# Reading an interface one mutation at a time: a minibinder against dUTPase

The target was deoxyuridine 5'-triphosphate nucleotidohydrolase (dUTPase): MSINIRNQSTNELPEYATNGAAGMDIRAYLTEAVTLQPLERRLIPTGLFLEIPLGFEVQIRPRSGLAYKHGITVLNSPGTIDSDYRGEVGVLLVNLSNEAFVIENGERIAQMVVAAHEQASWKEVSELSDTDRGAGGFGSTGKH

The starting design was a 63-residue minibinder: GEEDMTPAEAYQRFNARYEAAMAEDPDGPHPELEEEFEKMLARFRKEMAEGLSPEEMDVLENQ

This is the structural model for those sequences.
Amino acid sequence: MSINIRNQSTNELPEYATNGAAGMDIRAYLTEAVTLQPLERRLIPTGLFLEIPLGFEVQIRPRSGLAYKHGITVLNSPGTIDSDYRGEVGVLLVNLSNEAFVIENGERIAQMVVAAHEQASWKEVSELSDTDRGAGGFGSTGKH
Amino acid sequence: GEEDMTPAEAYQRFNARYEAAMAEDPDGPHPELEEEFEKMLARFRKEMAEGLSPEEMDVLENQ
Repeated sequence: MSINIRNQSTNELPEYATNGAAGMDIRAYLTEAVTLQPLERRLIPTGLFLEIPLGFEVQIRPRSGLAYKHGITVLNSPGTIDSDYRGEVGVLLVNLSNEAFVIENGERIAQMVVAAHEQASWKEVSELSDTDRGAGGFGSTGKH
Repeated sequence: GEEDMTPAEAYQRFNARYEAAMAEDPDGPHPELEEEFEKMLARFRKEMAEGLSPEEMDVLENQ
């Protein structure tokens, strides 16, 4: 699908790394490097502005390597950017590790995922159909 | 106790388990560990959101 994008940054536009990729890495737009101390958080600009079509959303997700290996994650995940948002895409990064982490201009700091969505219309009922899971949560049912 | 654990301590425990899992199975997805990371983040998100600027809060709530 085609999405209008305005790019104020010095970075190239985001792109899918493979034909099967669900998301695109997005990059920091910084005039100077930012150092995140332990437990520090910072709003990182991207210089990107989106015109998302009606019926779609954009999700900002952490890059798994940054999150799991370095403790650098997105505090507003799973943030949803609605189709009527026209502001700059911002990434609120937080450092959960005990080591400082430096963010440079152009560094890939998050993933962007474009997703279709539905709006629900309720049909109120007195009963629901049965499932193996039922009213259970986290591992309440076995496999059949 | 767990109620005394800081966000950094919680992450250190997670990272140790993650690295052990990656050493055992470096190619596999680790959905249980990914879920644990998200639960850890959710547990501390309110604490870490305290003192955010109005601009940061706007991103957190409206982006």

The site on the target combined a short helix (Ala67 to His70), strands bearing Leu39, Arg41, Leu43, Thr73, Leu92 and Val94, and loops that included Leu75 to Ser77 and Leu96 to Asn98. The binder's first two helices met around target Tyr68, and the second continued past target Leu96 and Leu75. A binder loop then passed target Arg41 and led into a third helix beside target Leu43.

Every structure and binding outcome described here was predicted by computation, and none was measured. Each round made one mutation in the current lead, which at first was the starting design.

## Round 1: E34R

E34R, in helix 2, weakened predicted binding and was set aside. Binder Glu34 had rested against target Tyr68, whereas the arginine variant could not be placed reliably on the target. A longer side chain of opposite charge may have suited that edge of the site poorly, but there was no dependable structure to show how.

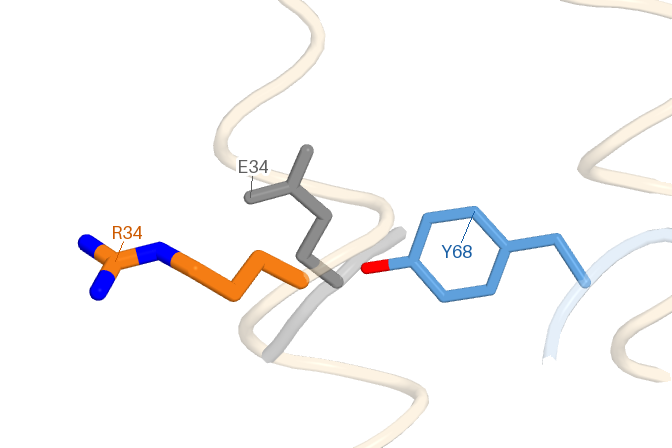
E34R beside target Tyr68, with the old side chain in gray, the new one in orange and target residues in blue. These views use one predicted model apiece and draw its polar contacts as dashes; the text follows the consensus of the predictions, so the two can differ.

## Round 2: E56K

With E56K in helix 3, the design scored below the current lead. Binder Glu56 had lain against target Leu43 and Leu92, and the lysine variant gave no trustworthy binding arrangement. Repulsion from the target's nearby Arg41 and Arg42 was one possible cause. Glutamate stayed.

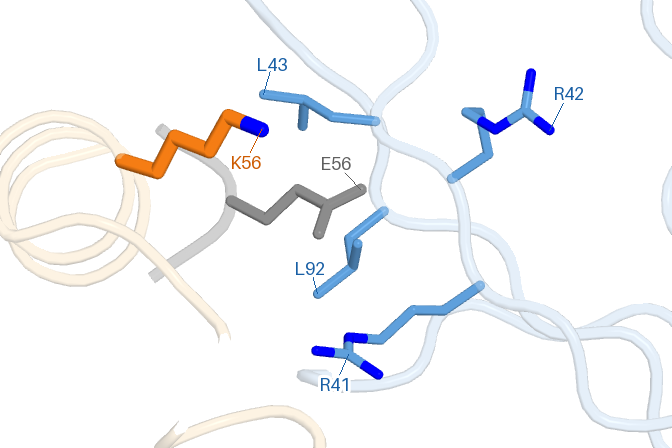
E56K with target Arg41, Arg42, Leu43 and Leu92.

## Round 3: M48Y

M48Y, near the end of helix 2, made predicted binding weaker and was not kept. Binder Met48 had nestled against target Leu75, Val94 and Leu96 while its backbone hydrogen-bonded to target Arg41. With tyrosine, the binder's placement became uncertain. A rigid ring with a polar tip was plausibly a poor match for this nonpolar patch.

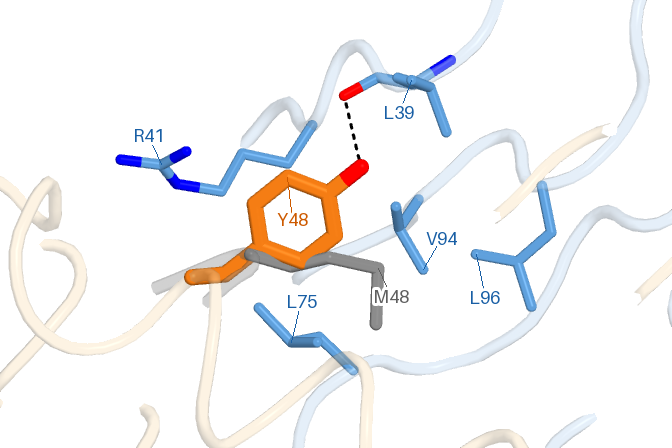
M48Y among target Leu39, Arg41, Leu75, Val94 and Leu96.

## Round 4: A8Q

A8Q, in helix 1, made predicted binding far stronger, and the variant became the current lead. Binder Ala8 had only grazed target Leu96. Glutamine reached target Leu39 and formed hydrogen bonds to target Asn98 and the backbone of Ser97. The longer side chain apparently bridged a gap that alanine's methyl group could not, though this round alone could not separate the value of reach from that of hydrogen bonding.

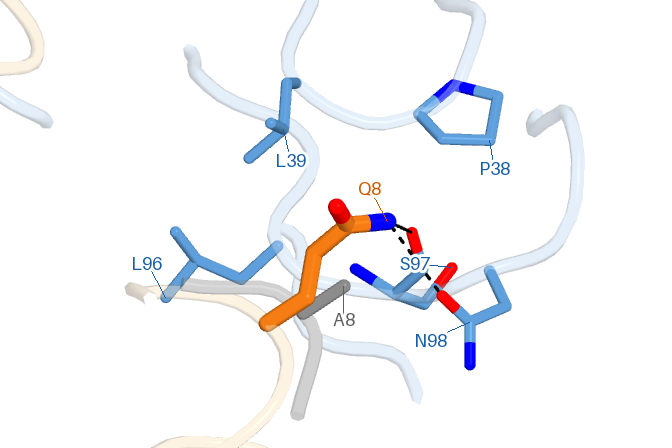
A8Q with target Pro38, Leu39, Leu96, Ser97 and Asn98.

## Round 5: L52W

L52W, in the loop before helix 3, scored far below the current lead and was dropped. Binder Leu52 had leaned on target Arg41. Tryptophan kept that contact and added target Leu75, and other contacts appeared nearby, although binder Leu60 lost touch with target Leu92. These changes did not readily explain so large a fall. The bulky indole may have strained the loop, a reminder that extra contacts need not mean a better fit.

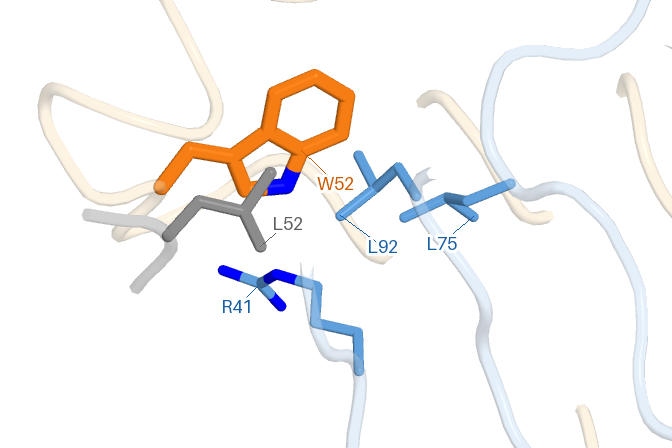
L52W with target Arg41, Leu75 and Leu92.

## Round 6: F37E

After F37E in helix 2, predicted binding was far weaker, so phenylalanine remained. Binder Phe37 had covered target Ala67, Tyr68 and Thr73, and the glutamate variant yielded no reliable complex. The mutation probably removed a broad nonpolar face while putting a charge where it would be costly to shield from water.

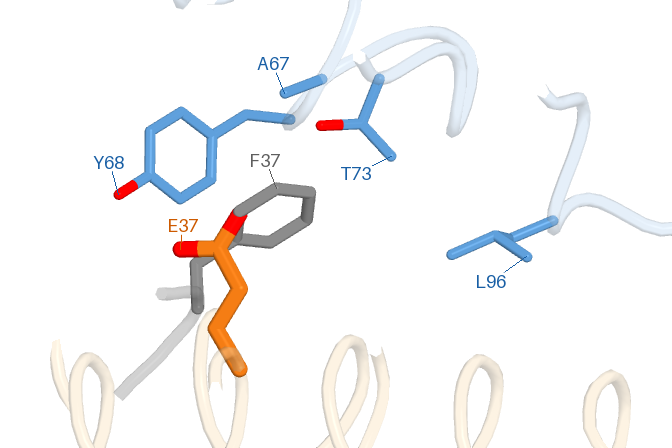
F37E with target Ala67, Tyr68, Thr73 and Leu96.

## Round 7: M48L

M48L scored above the current lead and was carried forward, giving A8Q+M48L. Leucine preserved the backbone hydrogen bond to target Arg41 and the contacts with target Leu75 and Leu96, but no longer reached Val94. Elsewhere, binder Tyr11 gained contact with target His70, and binder Leu60 lost target Leu92. Added contact was thus no obvious explanation. Leucine, more compact and less flexible than methionine, may simply have fitted the patch at lower cost.

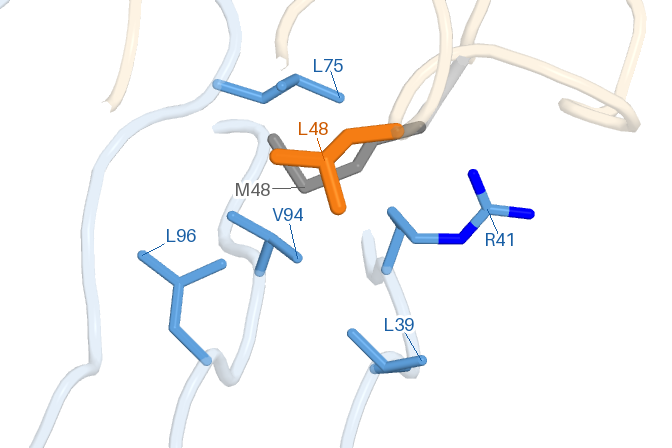
M48L among target Leu39, Arg41, Leu75, Val94 and Leu96.

## Round 8: Q8M

Q8M left predicted binding about the same, and glutamine was retained. In the model of the current lead, binder Gln8 touched target Leu39 without the hydrogen bonds seen earlier. Methionine lay against target Leu39, Ser97 and Asn98. Since a nonpolar side chain of similar length served equally well, the advantage over alanine probably owed more to reach than to any particular hydrogen bond.

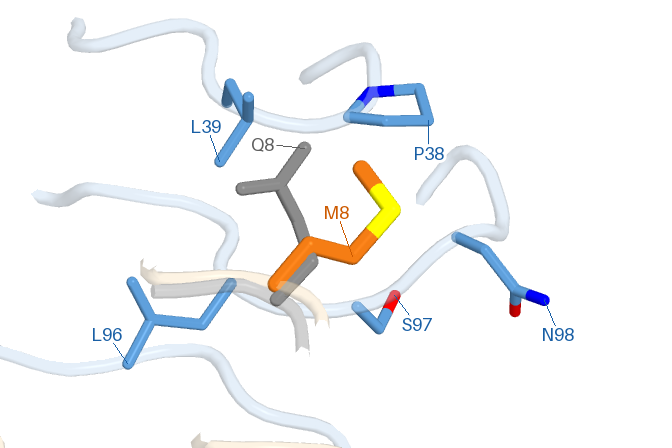
Q8M with target Pro38, Leu39, Leu96, Ser97 and Asn98.

## Round 9: A49L

A49L, at the end of helix 2, scored level with the current lead and was not adopted. Binder Ala49 had only skimmed target Arg41 and Leu75, while leucine made fuller contact with Leu75. Some contacts appeared elsewhere, but others vanished, including that between binder Leu48 and target Leu96. The gains and losses may have cancelled.

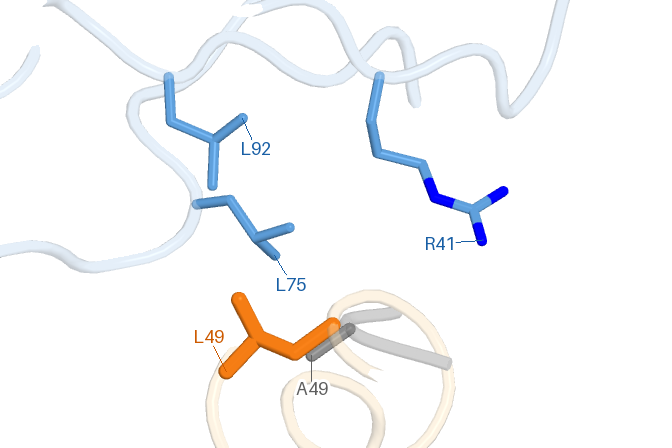
A49L near target Arg41, Leu75 and Leu92.

## Round 10: F37L

F37L weakened predicted binding greatly and was discarded. Where binder Phe37 had spanned target Ala67, Tyr68 and Thr73, leucine met only Tyr68. Binder Tyr11 also lost its contact with target His70, including the hydrogen bond to that residue's backbone. Together with F37E, this suggested that nonpolar character alone was insufficient: the broad ring seemed both to fill the site and to support the neighbouring helix's contacts.

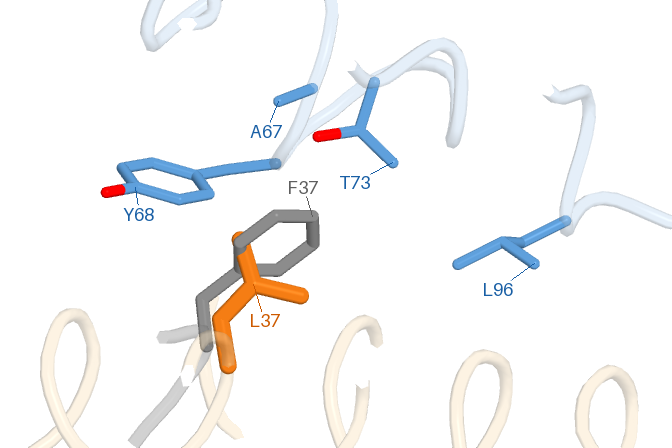
F37L with target Ala67, Tyr68, Thr73 and Leu96.

## Round 11: L60H

With L60H in helix 3, predicted binding was essentially unchanged, and the current lead stood. Binder Leu60 had touched target Leu75 and Asn76, whereas histidine touched target Asn76 and Leu92. The small polar ring exchanged one leucine neighbour for another, apparently an even trade.

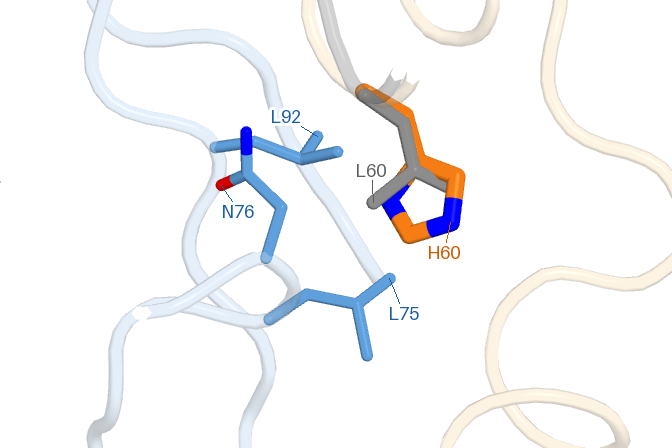
L60H beside target Leu75, Asn76 and Leu92.

## Round 12: E55V

E55V, early in helix 3, scored about the same as the current lead and was not kept. Binder Glu55 had rested on target Leu43, which the shorter valine scarcely reached. Losing both the charge and most of that contact made little difference, suggesting a peripheral role for this position.

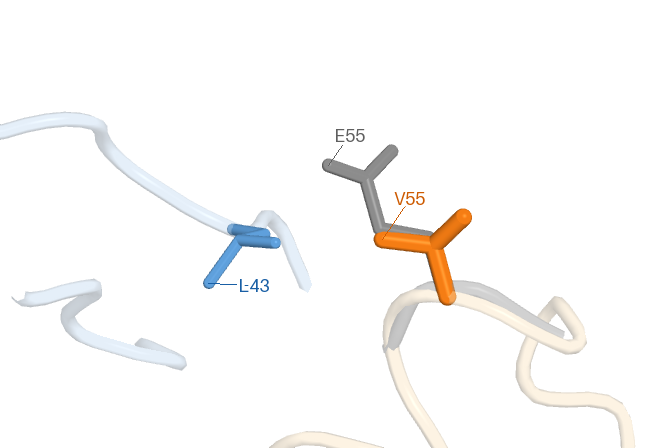
E55V beside target Leu43.

## Round 13: L48R

L48R scored far below the current lead and was rejected. Binder Leu48 had sat against target Leu75 and Leu96, with its backbone bonded to target Arg41. The arginine variant could not be positioned with confidence. A long, positively charged side chain was likely unwelcome both on the nonpolar patch and next to the target's own arginine.

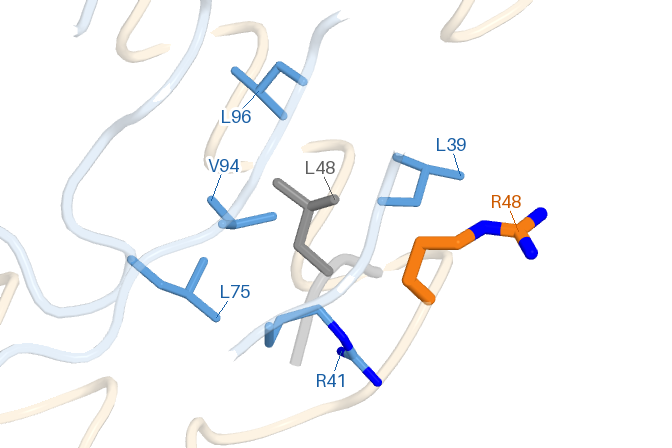
L48R, with the variant overlaid on the earlier design's pose, among target Leu39, Arg41, Leu75, Val94 and Leu96.

## Round 14: L48F

L48F gave weaker predicted binding, so leucine stayed. Phenylalanine kept leucine's contacts and added side-chain contact with target Leu39, Arg41 and Val94. Binder Phe37 also reached target Leu96, and binder Gln63 hydrogen-bonded to target Tyr85, so the contacts alone did not account for the decline. Because tyrosine had also fared poorly here, the patch seemed to prefer a compact aliphatic side chain to an aromatic ring.

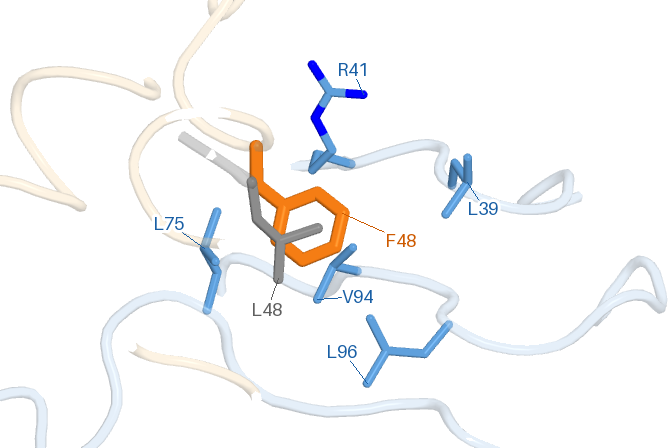
L48F among target Leu39, Arg41, Leu75, Val94 and Leu96.

## Round 15: M40L

M40L, in helix 2, made no appreciable difference to predicted binding and was left out. Methionine and leucine alike only brushed target Leu96. Nearby, binder Phe37 gained contact with that residue, while binder Leu41 lost target Thr73. The same exchange had helped at position 48, probably because that position engaged the target much more closely.

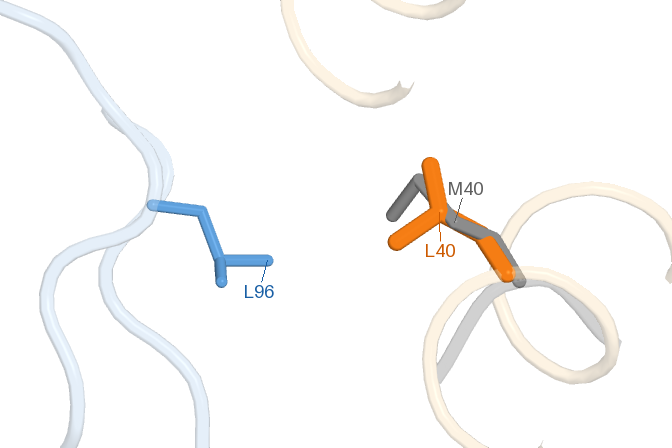
M40L near target Leu96.

## Round 16: Y11M

Y11M, in helix 1, made predicted binding far weaker, and tyrosine was kept. Binder Tyr11 had hydrogen-bonded to the target backbone from Tyr68 through Gly71 and pressed against target Tyr68, His70, Gly71, Leu96 and Ser97. Methionine retained contact with target Tyr68, Gly71 and Leu96 but made none of those hydrogen bonds. Tyrosine appeared to do two jobs, filling space with its ring while its hydroxyl engaged backbone groups exposed at the end of the target helix.

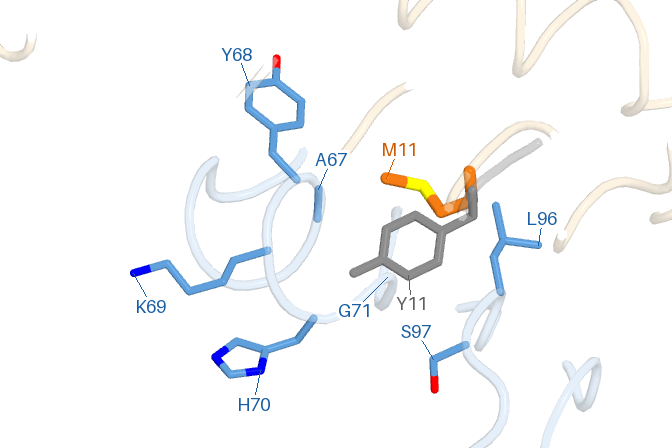
Y11M with target Ala67 through Gly71, Leu96 and Ser97.

## Round 17: Q12I

Q12I, also in helix 1, scored on a par with the current lead and was not carried forward. Neither glutamine nor isoleucine made more than glancing contact with target Asn98, and a new contact between binder Phe37 and target Leu96 brought no evident benefit. Successive residues in a helix point about 100 degrees apart, which may explain how position 12 could be tolerant right beside binder Tyr11.

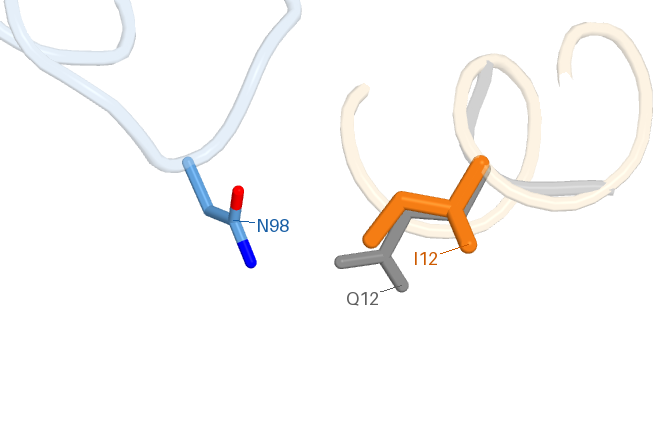
Q12I near target Asn98.

## Round 18: L52E

With L52E in the loop, the design scored far below the current lead, and leucine remained. Binder Leu52 had lain along target Arg41. Glutamate might in principle pair with that arginine, yet no dependable complex emerged. Taken with L52W, the result suggested a need for a medium-sized nonpolar side chain, perhaps to rest on the arginine's hydrocarbon stem.

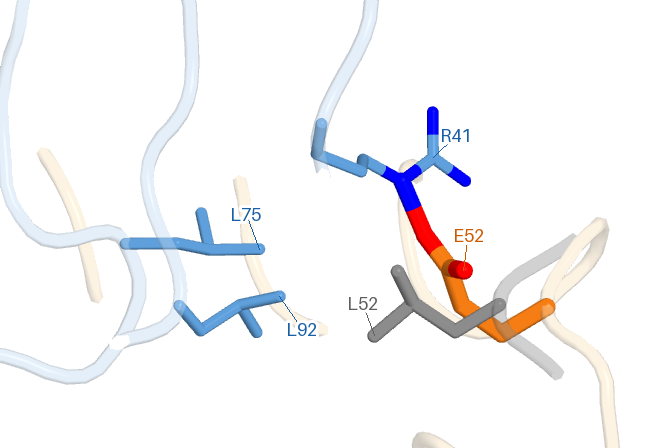
L52E with target Arg41, Leu75 and Leu92.

## Round 19: L60F

L60F strengthened predicted binding, and the variant became the current lead. Binder Leu60 had touched target Leu75 and Asn76, whereas phenylalanine bridged target Leu75 and Leu92. Binder Phe37 gained target Leu96 and binder Glu56 hydrogen-bonded to the backbone of target Leu43, while binder Gln63 let go of target Ile81 and Gly90. Histidine had also reached target Leu92 without benefit, so the gain plausibly came from a larger, nonpolar ring meeting both leucines at once.

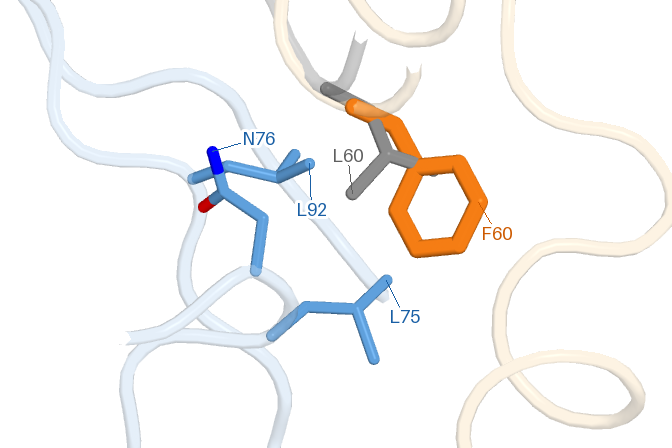
L60F beside target Leu75, Asn76 and Leu92.

## The resulting design

The best design in the series, A8Q+M48L+L60F, scored far above the start and had a confidently predicted interface.

Its sequence was: GEEDMTPQEAYQRFNARYEAAMAEDPDGPHPELEEEFEKMLARFRKELAEGLSPEEMDVFENQ

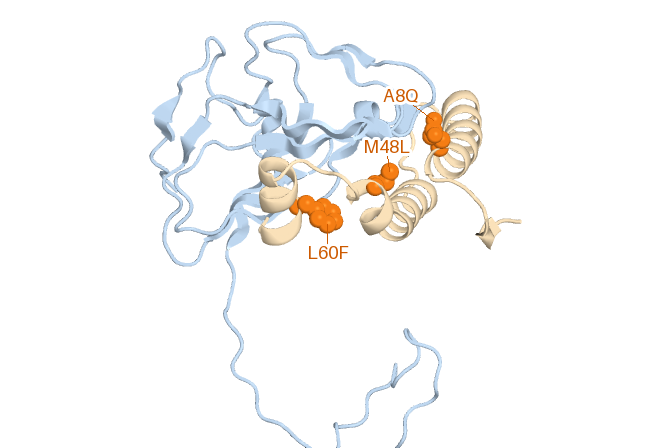
The whole final complex, with the target in pale blue, the binder in pale orange and the side chains changed by A8Q+M48L+L60F as orange spheres.

## What this target wants from a binder

The predictions favored two aromatic anchors around target Tyr68: binder Tyr11, offering a ring and hydrogen bonds to the target backbone, and binder Phe37, covering target Ala67, Tyr68 and Thr73. Around target Arg41 and Leu75, they favored compact leucines at binder positions 48 and 52. Position 60 did best with phenylalanine spanning target Leu75 and Leu92, and position 8 with a side chain long enough to reach target Leu39, whether glutamine or methionine.

The predictions disfavored giving up either anchor's ring, placing aromatic bulk at binder positions 48 or 52, and introducing arginine at 48 or glutamate at 52. They also disfavored reversing the charge of binder Glu34 or Glu56. Binder positions 12, 40, 49 and 55 each tolerated the one substitution tried, without gain. Overall, predicted binding followed the fit of a side chain's size and chemistry more closely than the number of target residues it touched.